Client: The target is the ribosomal silencing factor RsfS from a Bacteroidota bacterium: MVNEAENDSRQLVDAVVAAMEDKKGLDILFIDFSGMPNTVARYFVICHGNSNTHVNTLADGVIDGARIKTGFKPWNKEGYENAEWILLDYADVVVHIFQETARRFYNLEELWADMEVTKVESKQ

The starting binder is a nanobody: QVQLQESGGGLVQAGGSLRLSCAASGISISDKVLAWYRQTPGKQRERIAIITLGGYALYVDSVKGRFTISRDDAKNTMYLQMNSLIPEDTAVYYCNLLLVENGEPTEFWGRGTQVTVSS

Folding the sequences together gives this model.
């Protein structure tokens, strides 16, 4: 049975993904940690942009879109200065927006390859 | 010139603890992502922990719950607290900083510090 806190977190994931799609985020996916004991987050949502400007636009779009649809604001945000890796911390949901070179270098999704991963298919 | 220097390694019995330090000079760490790697002889260097410029930490499963990465930007130093050590943790530990300029990544590495865990 999904409790209200888990339902709110999934609604936030859906809003983040929609905002990423709206701002043409690349290779969007999310990782579900719900089955992992002692997890510090329930979800990561990951995408990349093709420039520092695109990464900043994605981050702003996520903040605006999530606020409009869910009312949630990030508790912390970081990485805007160089836009190599922007992190938006919503506590149970953590959003990671990379430039492609940083995404390949850090390769976060391979660290948790055993977790349930949902890749968001690009339409067209 | 950017330099990274690790310290705090040594010999420790299984179940013990060590705290590694990585002091940076020639660059401020305050807006940089930092990492700890380790390498055993004959194997590829393995990234075991990442800390973001805001202090968000990520770990590989083999060290999660036992190791804690942290940073002190005022001292320009990164740390790795290693608890509940096992012989499989024996390795040379390296600190790492990534700088991206004009779309080109440059990695800076320390010289490494040896950690040896005995039974």
């Amino acid at each position: 049975m999904v409790n209200e806190a888990e339902n709110d977190s999934r609604q936030l994931v859906d809003a983040v993904v929609a905002a990423m799609e709206d701002k043409k985020g690349l290779d969007i996916l999310f990782i579900d940690f719900s089955g992992m004991p002692n997890t510090v987050a329930r979800y990561f949502v990951i995408c990349h942009g093709n420039s520092n400007t695109h990464v900043n636009t994605l981050a702003d779009g996520v903040i605006d879109g999530a606020r409009i649809k869910t009312g949630f604001k990030p508790w912390n945000k970081e990485g805007y200065e160089n836009a190599e890796w922007i992190l938006l911390d919503y506590a149970d949901v953590v959003v990671h927006i990379f430039q492609e070179t940083a995404r390949r270098f850090y390769n976060l999704e391979e660290l948790w390859a055993d977790m349930e991963v949902t890749k968001v298919e690009s339409k067209q | 010139q950017v330099q990274l220097q690790e310290s705090g390694g040594g010999l420790v019995q299984a179940g013990g603890s060590l705290r590694l330090s990585c002091a940076a000079s020639g660059i401020s760490i305050s807006d940089k992502v930092l990492a700890w790697y380790r390498q055993t002889p004959g194997k590829q260097r393995e990234r075991i922990a990442i800390i973001t410029l805001g202090g968000y930490a990520l770990y590989v499963d083999s060290v999660k719950g036992r190791f804690t990465i942290s940073r002190d930007d005022a001292k320009n130093t990164m740390y790795l607290q290693m608890n509940s050590l096992i012989p499989e943790d024996t390795a040379v530990y390296y600190c790492n900083l990534l700088l991206v300029e004009n779309g080109e990544p440059t990695e800076f590495w320390g010289r490494g510090t040896q950690v040896t865990v005995s039974s």

How does it sit?

Consultant: The structures and outcomes here are model predictions, so experiments might show different effects on binding. Numbering runs sequentially along each chain, without an antibody scheme.

The binder's CDR2 loop lies against the target's strands, with Ile50, Thr52, Tyr56 and Leu58 covering a hydrophobic patch that includes target Phe44, Trp85 and Leu87. Binder Thr52 and Gly54 hydrogen-bond to target Glu78. Nearby, the target's helical Phe105 and Tyr106 meet the binder's CDR3 and framework Arg47, while Val33 in CDR1 spans the two regions.

Client: What happens when binder Val33 changes to Ile?

Consultant: That design is a poorer predicted binder. Valine rests against target Trp85 and Tyr106, whereas with isoleucine there is no reliable pose. The space by these rings may be too tight for even one more carbon.

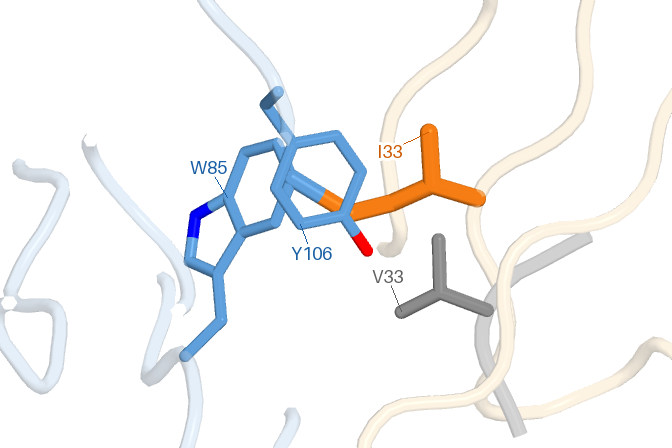
Val33 to Ile beside target Trp85 and Tyr106, with the old side chain gray, the new one orange and target residues blue. The close-ups each come from a single predicted structure, whose polar contacts are dashed; some don't hold up in repeat predictions, and the text doesn't count them.

Client: And binder Val33 to Tyr?

Consultant: This is also predicted to be deleterious, and the binding arrangement is again uncertain. A ring could in principle stack with target Trp85 or Tyr106, but both replacements suggest that the site prefers something compact. Valine stays.

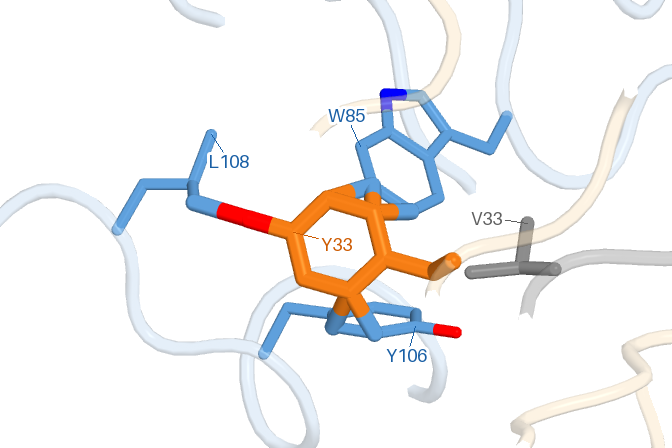
Val33 to Tyr near target Trp85, Tyr106 and Leu108.

Client: What about Gly54 to Phe in CDR2?

Consultant: The result is a poorer predicted binder. Glycine's backbone hydrogen-bonds to target Glu78, and the phenylalanine design cannot be placed with confidence. Glycine allows backbone angles that other residues resist, so the loop may need it to make that bond.

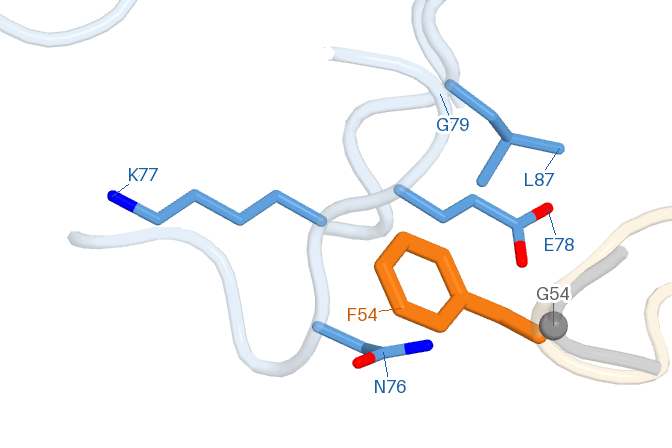
Gly54 to Phe, overlaid on the earlier pose, near target Lys77, Glu78 and Leu87.

Client: How does Leu98 to Phe in CDR3 fare?

Consultant: It is predicted to be deleterious. Leucine lies against target Phe105 and Tyr106, while phenylalanine yields no dependable pose. A larger, stiffer side chain probably crowds those rings.

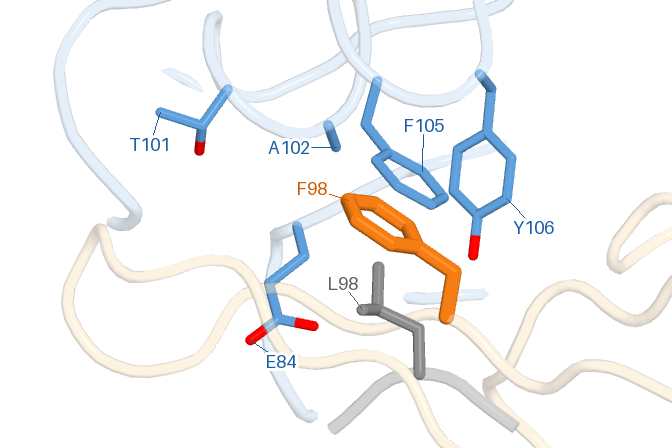
Leu98 to Phe near target Ala102, Phe105 and Tyr106.

Client: And binder Leu98 to Gly?

Consultant: This is a far better predicted binder and becomes the working design. Leucine's packing gives way to a hydrogen bond from the glycine backbone to target Tyr106, and the pose shifts. Binder Arg47 gains a bond to the backbone of target Asn107, and binder Leu53 reaches target Trp85. Some contacts go, including the bond from binder Thr52 to target Glu78.

Together with the phenylalanine result, this suggests that bulk at position 98 obstructs a better fit. A side chain can touch the target and still be in the way.

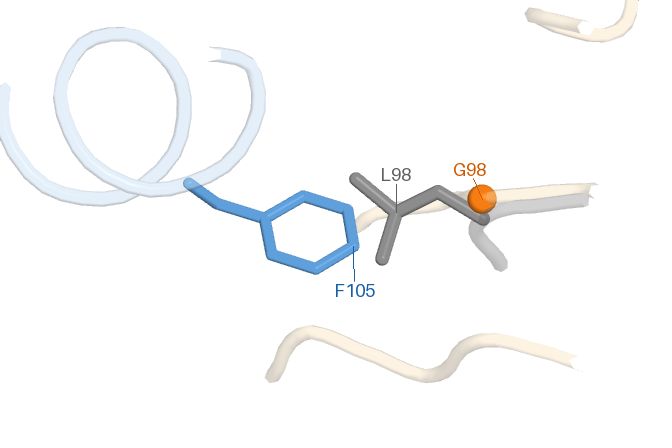
Leu98 to Gly near target Phe105, with the old binder overlaid on the new pose.

Client: What comes of Tyr56 to Ile in CDR2 with Thr106 to Ser in CDR3?

Consultant: The pair is predicted to be strongly deleterious, and no trustworthy pose emerges. In the working design, binder Tyr56 covers target Val40, Leu87 and Val94 and hydrogen-bonds to Asp89, while binder Thr106 only grazes target Phe105. Losing tyrosine's broad ring and hydroxyl is the likelier cause, though the effects cannot be separated.

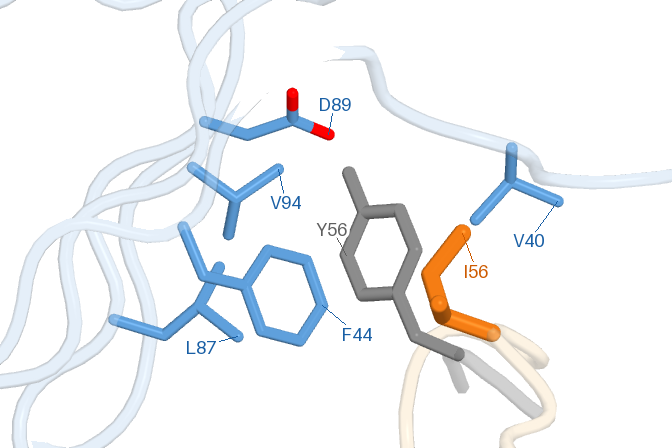
Tyr56 to Ile, overlaid on the earlier pose, near target Val40, Leu87, Asp89 and Val94.

Client: What about Thr52 to Ala in CDR2 with binder Thr106 to Lys?

Consultant: They make a much poorer predicted binder. Threonine 52 contacts target Trp85 and Leu108, but the shorter alanine keeps only Trp85. Lysine, like the threonine it replaces, hardly meets target Phe105. Thinner packing could be responsible, as could the added charge.

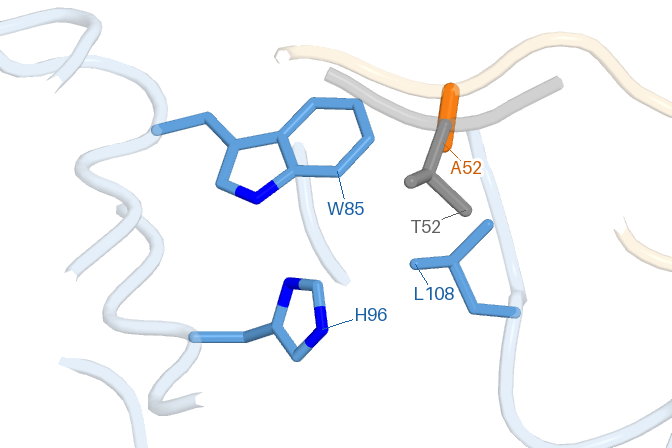
Thr52 to Ala near target Trp85, His96 and Leu108.

Client: How about Asn102 to Arg in CDR3?

Consultant: It is predicted to be highly deleterious. The asparagine's backbone hydrogen-bonds to target Glu84, and with arginine the pose becomes uncertain. A positive charge near a glutamate looks attractive, but the existing bond depends on loop shape, which arginine may disturb.

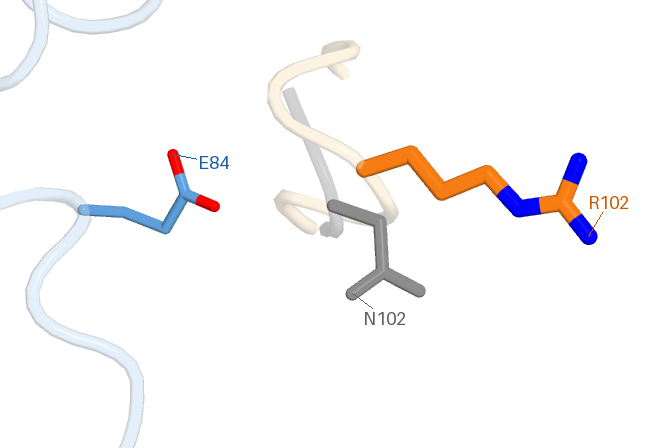
Asn102 to Arg near target Glu84.

Client: And Leu53 to Ala in CDR2 with Leu99 to Glu in CDR3?

Consultant: That gives a better predicted binder, and both replacements enter the working design. Leucine 53 lies against target Glu78, Trp85 and Leu87, whereas alanine just brushes Glu78. Position 99 has little contact with target Phe105 and Tyr106 either way.

Elsewhere, binder Thr52 regains its bond to target Glu78, binder Leu58 recovers target Leu108, and framework Asp61 meets target Met36. In exchange, binder Thr52 leaves target Leu108, and binder Tyr56 loses target Val40 and its bond to Asp89. Trimming position 53 may let CDR2 settle, but neither replacement can be credited alone.

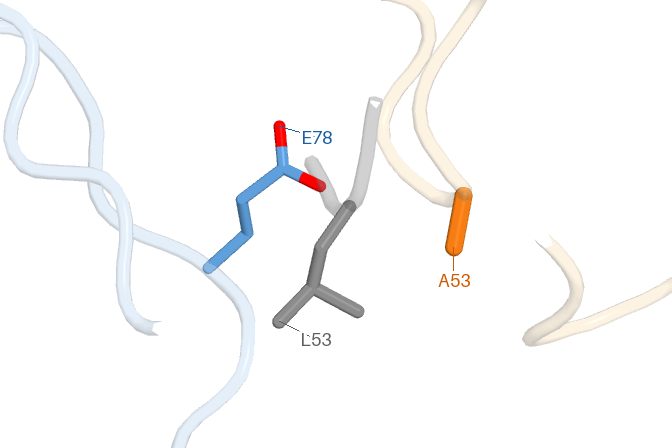
Leu53 to Ala near target Glu78, with the old binder overlaid on the new pose.

Client: What does Pro105 to Arg in CDR3 do?

Consultant: It produces a far poorer predicted binder. Both residues contact target Phe105, but other interactions disappear: binder Arg47 with the backbone of target Asn107, binder Asp61 with target Met36, and binder Val100 with target Tyr106. Proline's rigidity may hold the loop in a shape that supports the wider interface.

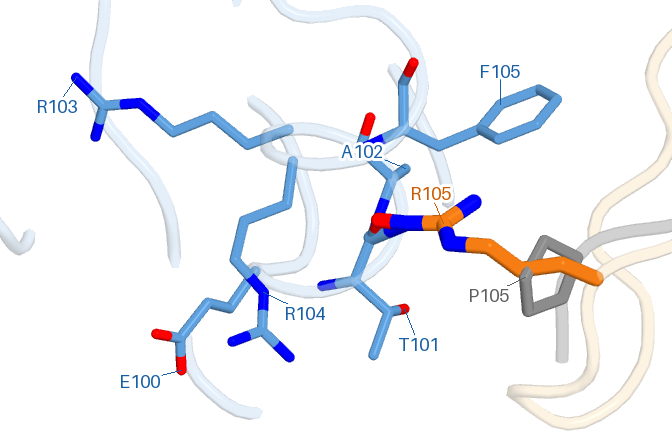
Pro105 to Arg near target Arg103, Arg104 and Phe105.

Client: What about Tyr59 to Ile in CDR2?

Consultant: This is predicted to be beneficial and joins the working design. Both side chains make only marginal contact with target Trp112, so direct packing does not explain it. Binder Arg47 now rests against target Leu111, hinting at an indirect adjustment.

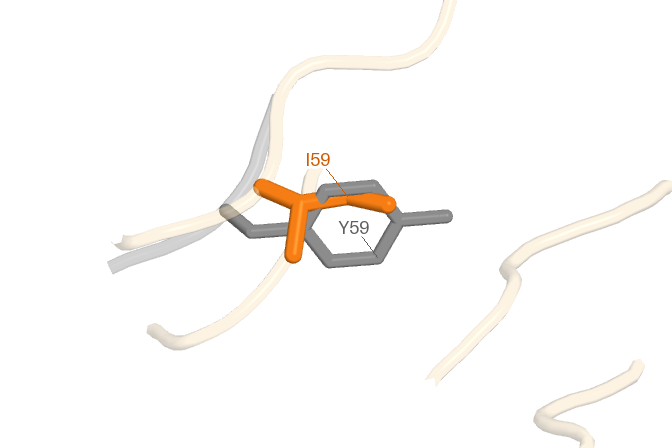
Tyr59 to Ile, with no target residue close enough to be drawn.

Client: And next door, binder Leu58 to His?

Consultant: That is a much poorer predicted binder. Leucine sits among target Phe44, Trp85, Leu108 and Trp112, while histidine retains only Phe44 and Trp112. Binder Tyr56 also trades target Asp89 for Phe44. A flat, polar ring seems to fit this greasy pocket less well than branched leucine.

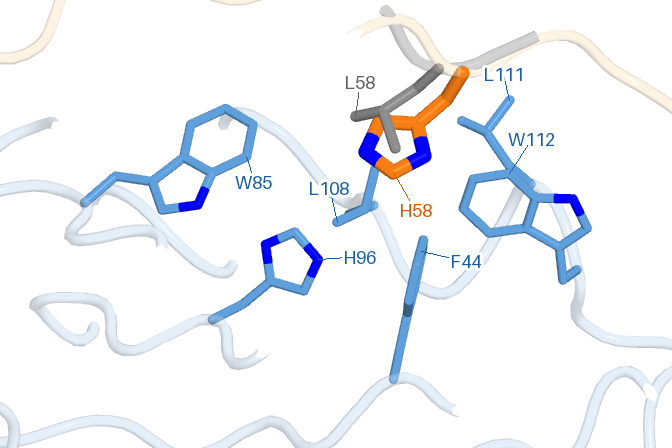
Leu58 to His among target Phe44, Trp85, Leu108 and Trp112.

Client: How do Ile50 to Trp in CDR2 and Glu107 to Ile in CDR3 fare together?

Consultant: They are predicted to be strongly deleterious, leaving no convincing pose. In the working design, binder Ile50 touches target Leu111 and binder Glu107 lies against target Phe105. Tryptophan may overfill the space, although the loss of glutamate could also matter.

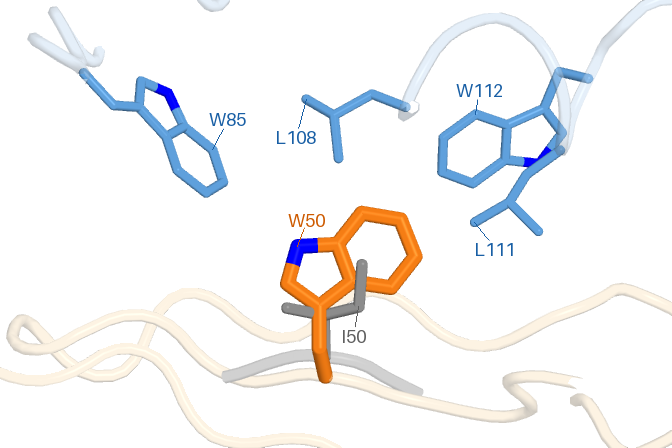
Ile50 to Trp near target Trp85, Leu108, Leu111 and Trp112.

Client: What about binder Thr52 to Gln with Gly103 to Pro in CDR3?

Consultant: The outcome is a far poorer predicted binder, with no reliable placement. Threonine contacts target Trp85 and hydrogen-bonds to Glu78, and glycine's backbone bonds to target Glu84. Glutamine may be too long for the threonine's site, while proline restricts the backbone and lacks an amide hydrogen. Either could disrupt the fit.

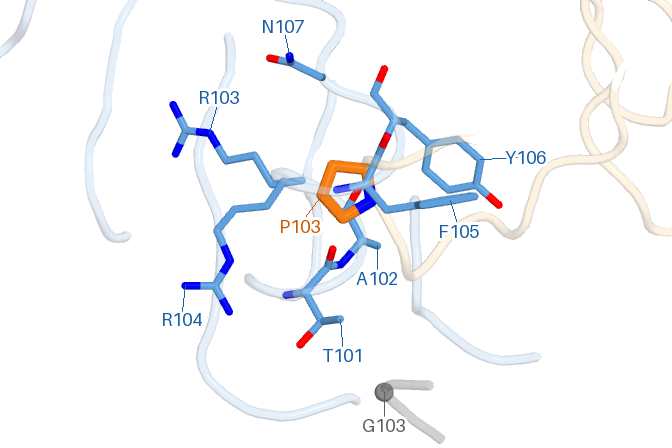
Gly103 to Pro, overlaid on the earlier pose, near target Thr101, Ala102 and Phe105.

Client: And binder Ile59 to Gln with Val100 to Pro in CDR3?

Consultant: These are predicted to be very deleterious, and the pose is uncertain. Binder Ile59 scarcely reaches target Trp112, but binder Val100 nestles against target Glu84, Ala102, Phe105 and Tyr106. Proline distorting that segment is plausible. However, position 59 has already mattered despite little contact, so glutamine may contribute.

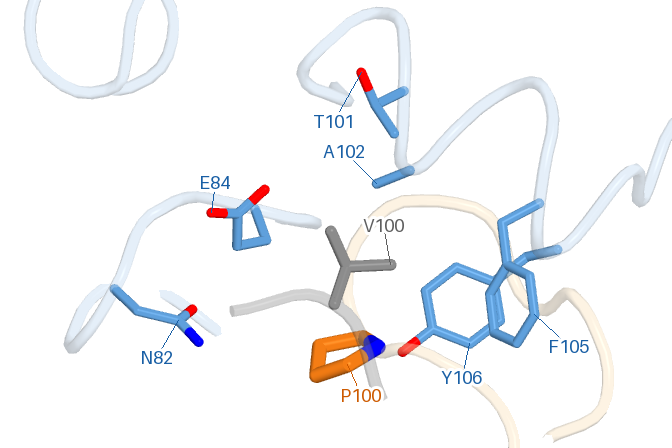
Val100 to Pro, overlaid on the earlier pose, near target Glu84, Ala102, Phe105 and Tyr106.

Client: What happens with binder Val33 to Leu and Leu58 to Met?

Consultant: The design is a much poorer predicted binder. Leucine 33 still meets target Trp85 and Tyr106, methionine keeps the pocket contacts of leucine 58, and binder Val100 even gains a backbone bond to target Tyr106. The contacts do not account for the decline. Crowding at position 33 would fit the earlier designs, but methionine's flexibility could also carry a cost.

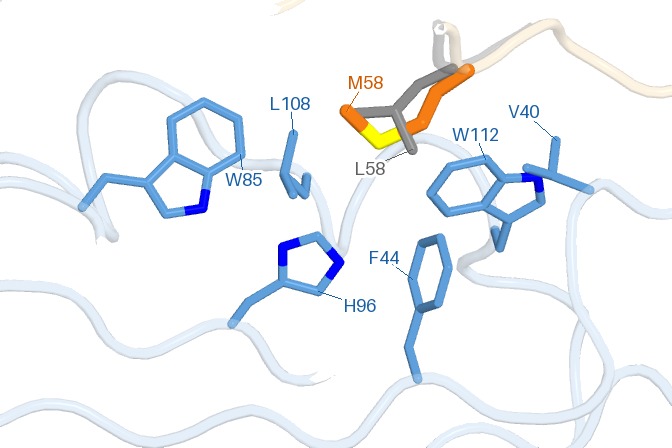
Leu58 to Met among target Phe44, Trp85, Leu108 and Trp112.

Client: How about binder Gly103 to Asn?

Consultant: It is predicted to be neutral, so the working design keeps glycine. The backbone bond to target Glu84 goes, and asparagine only skims target Gln99 and Thr101. That bond appears dispensable, so losing it probably does not explain the earlier design with proline here.

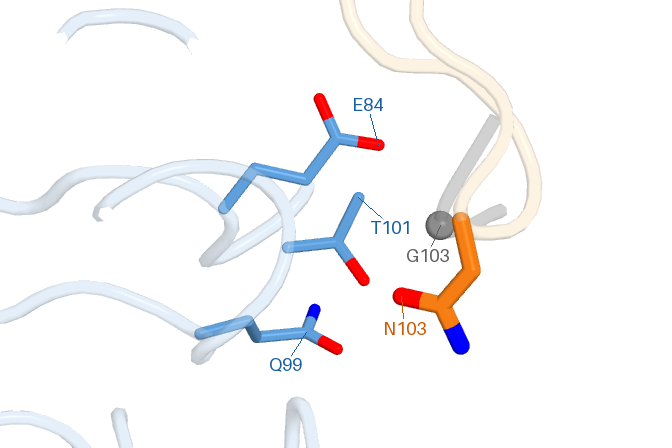
Gly103 to Asn near target Glu84, Gln99 and Thr101.

Client: And binder Val100 to Ile?

Consultant: This is neither a better nor a poorer predicted binder, and valine stays. Isoleucine keeps target Glu84, Ala102 and Phe105 but loses Tyr106, while binder Asn102 and Gly103 lose their backbone bonds to target Glu84. The larger hydrophobic side chain may compensate, or those bonds may contribute little.

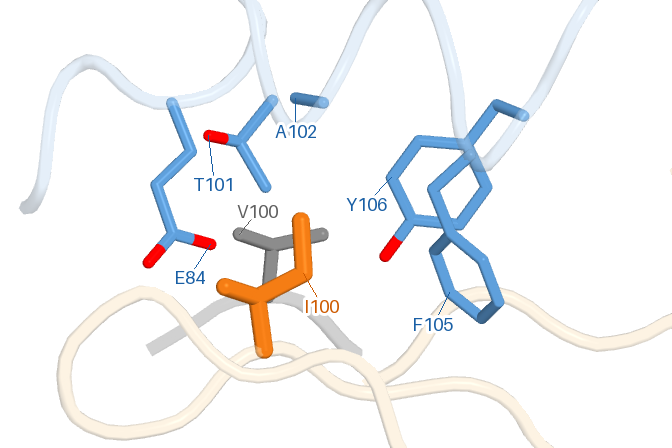
Val100 to Ile near target Glu84, Ala102, Phe105 and Tyr106.

Client: Which design is best overall?

Consultant: It carries Leu53 to Ala, Tyr59 to Ile, Leu98 to Gly and Leu99 to Glu. It is a far better predicted binder than the start, with a confidently modelled interface.

Its sequence is: QVQLQESGGGLVQAGGSLRLSCAASGISISDKVLAWYRQTPGKQRERIAIITAGGYALIVDSVKGRFTISRDDAKNTMYLQMNSLIPEDTAVYYCNLGEVENGEPTEFWGRGTQVTVSS

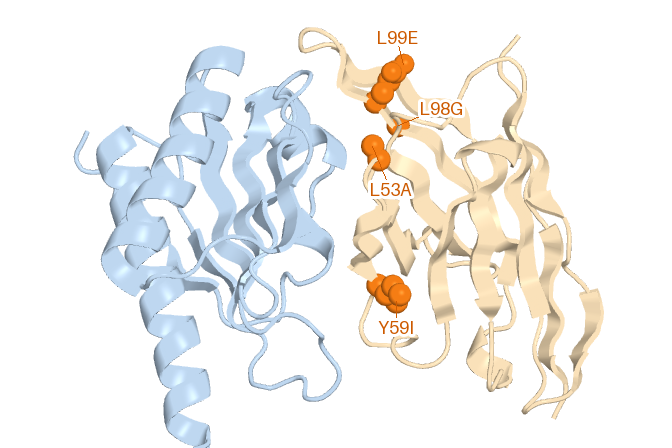
The final complex, with the target pale blue, the binder pale orange and side chains that differ from the start as orange spheres.

Client: So what does this target want from a binder?

Consultant: The predictions favor closely fitted hydrophobic cover without excess bulk. On the binder, that means compact Val33 against target Trp85 and Tyr106, and Leu58 in the pocket of target Phe44, Trp85, Leu108 and Trp112. Aromatic Tyr56 over target Leu87 and Val94, and modestly sized Ile50 by target Leu111, also appear suitable, though their replacements come only in pairs.

Polar contacts border this core. Binder Thr52 and Gly54 bond to target Glu78, while binder Arg47 bonds to the backbone of target Tyr106 and Asn107 and forms a salt bridge with Glu110. Beside the target's Phe105 and Tyr106, the predictions favor binder glycine at 98, valine or isoleucine at 100, and proline at 105. They also favor isoleucine at 59, and alanine at 53 together with glutamate at 99.

They disfavor larger side chains at binder positions 33, 54 and 98, histidine at 58, and arginine at 102 or 105. New prolines in CDR3 also warrant caution, although neither appears alone.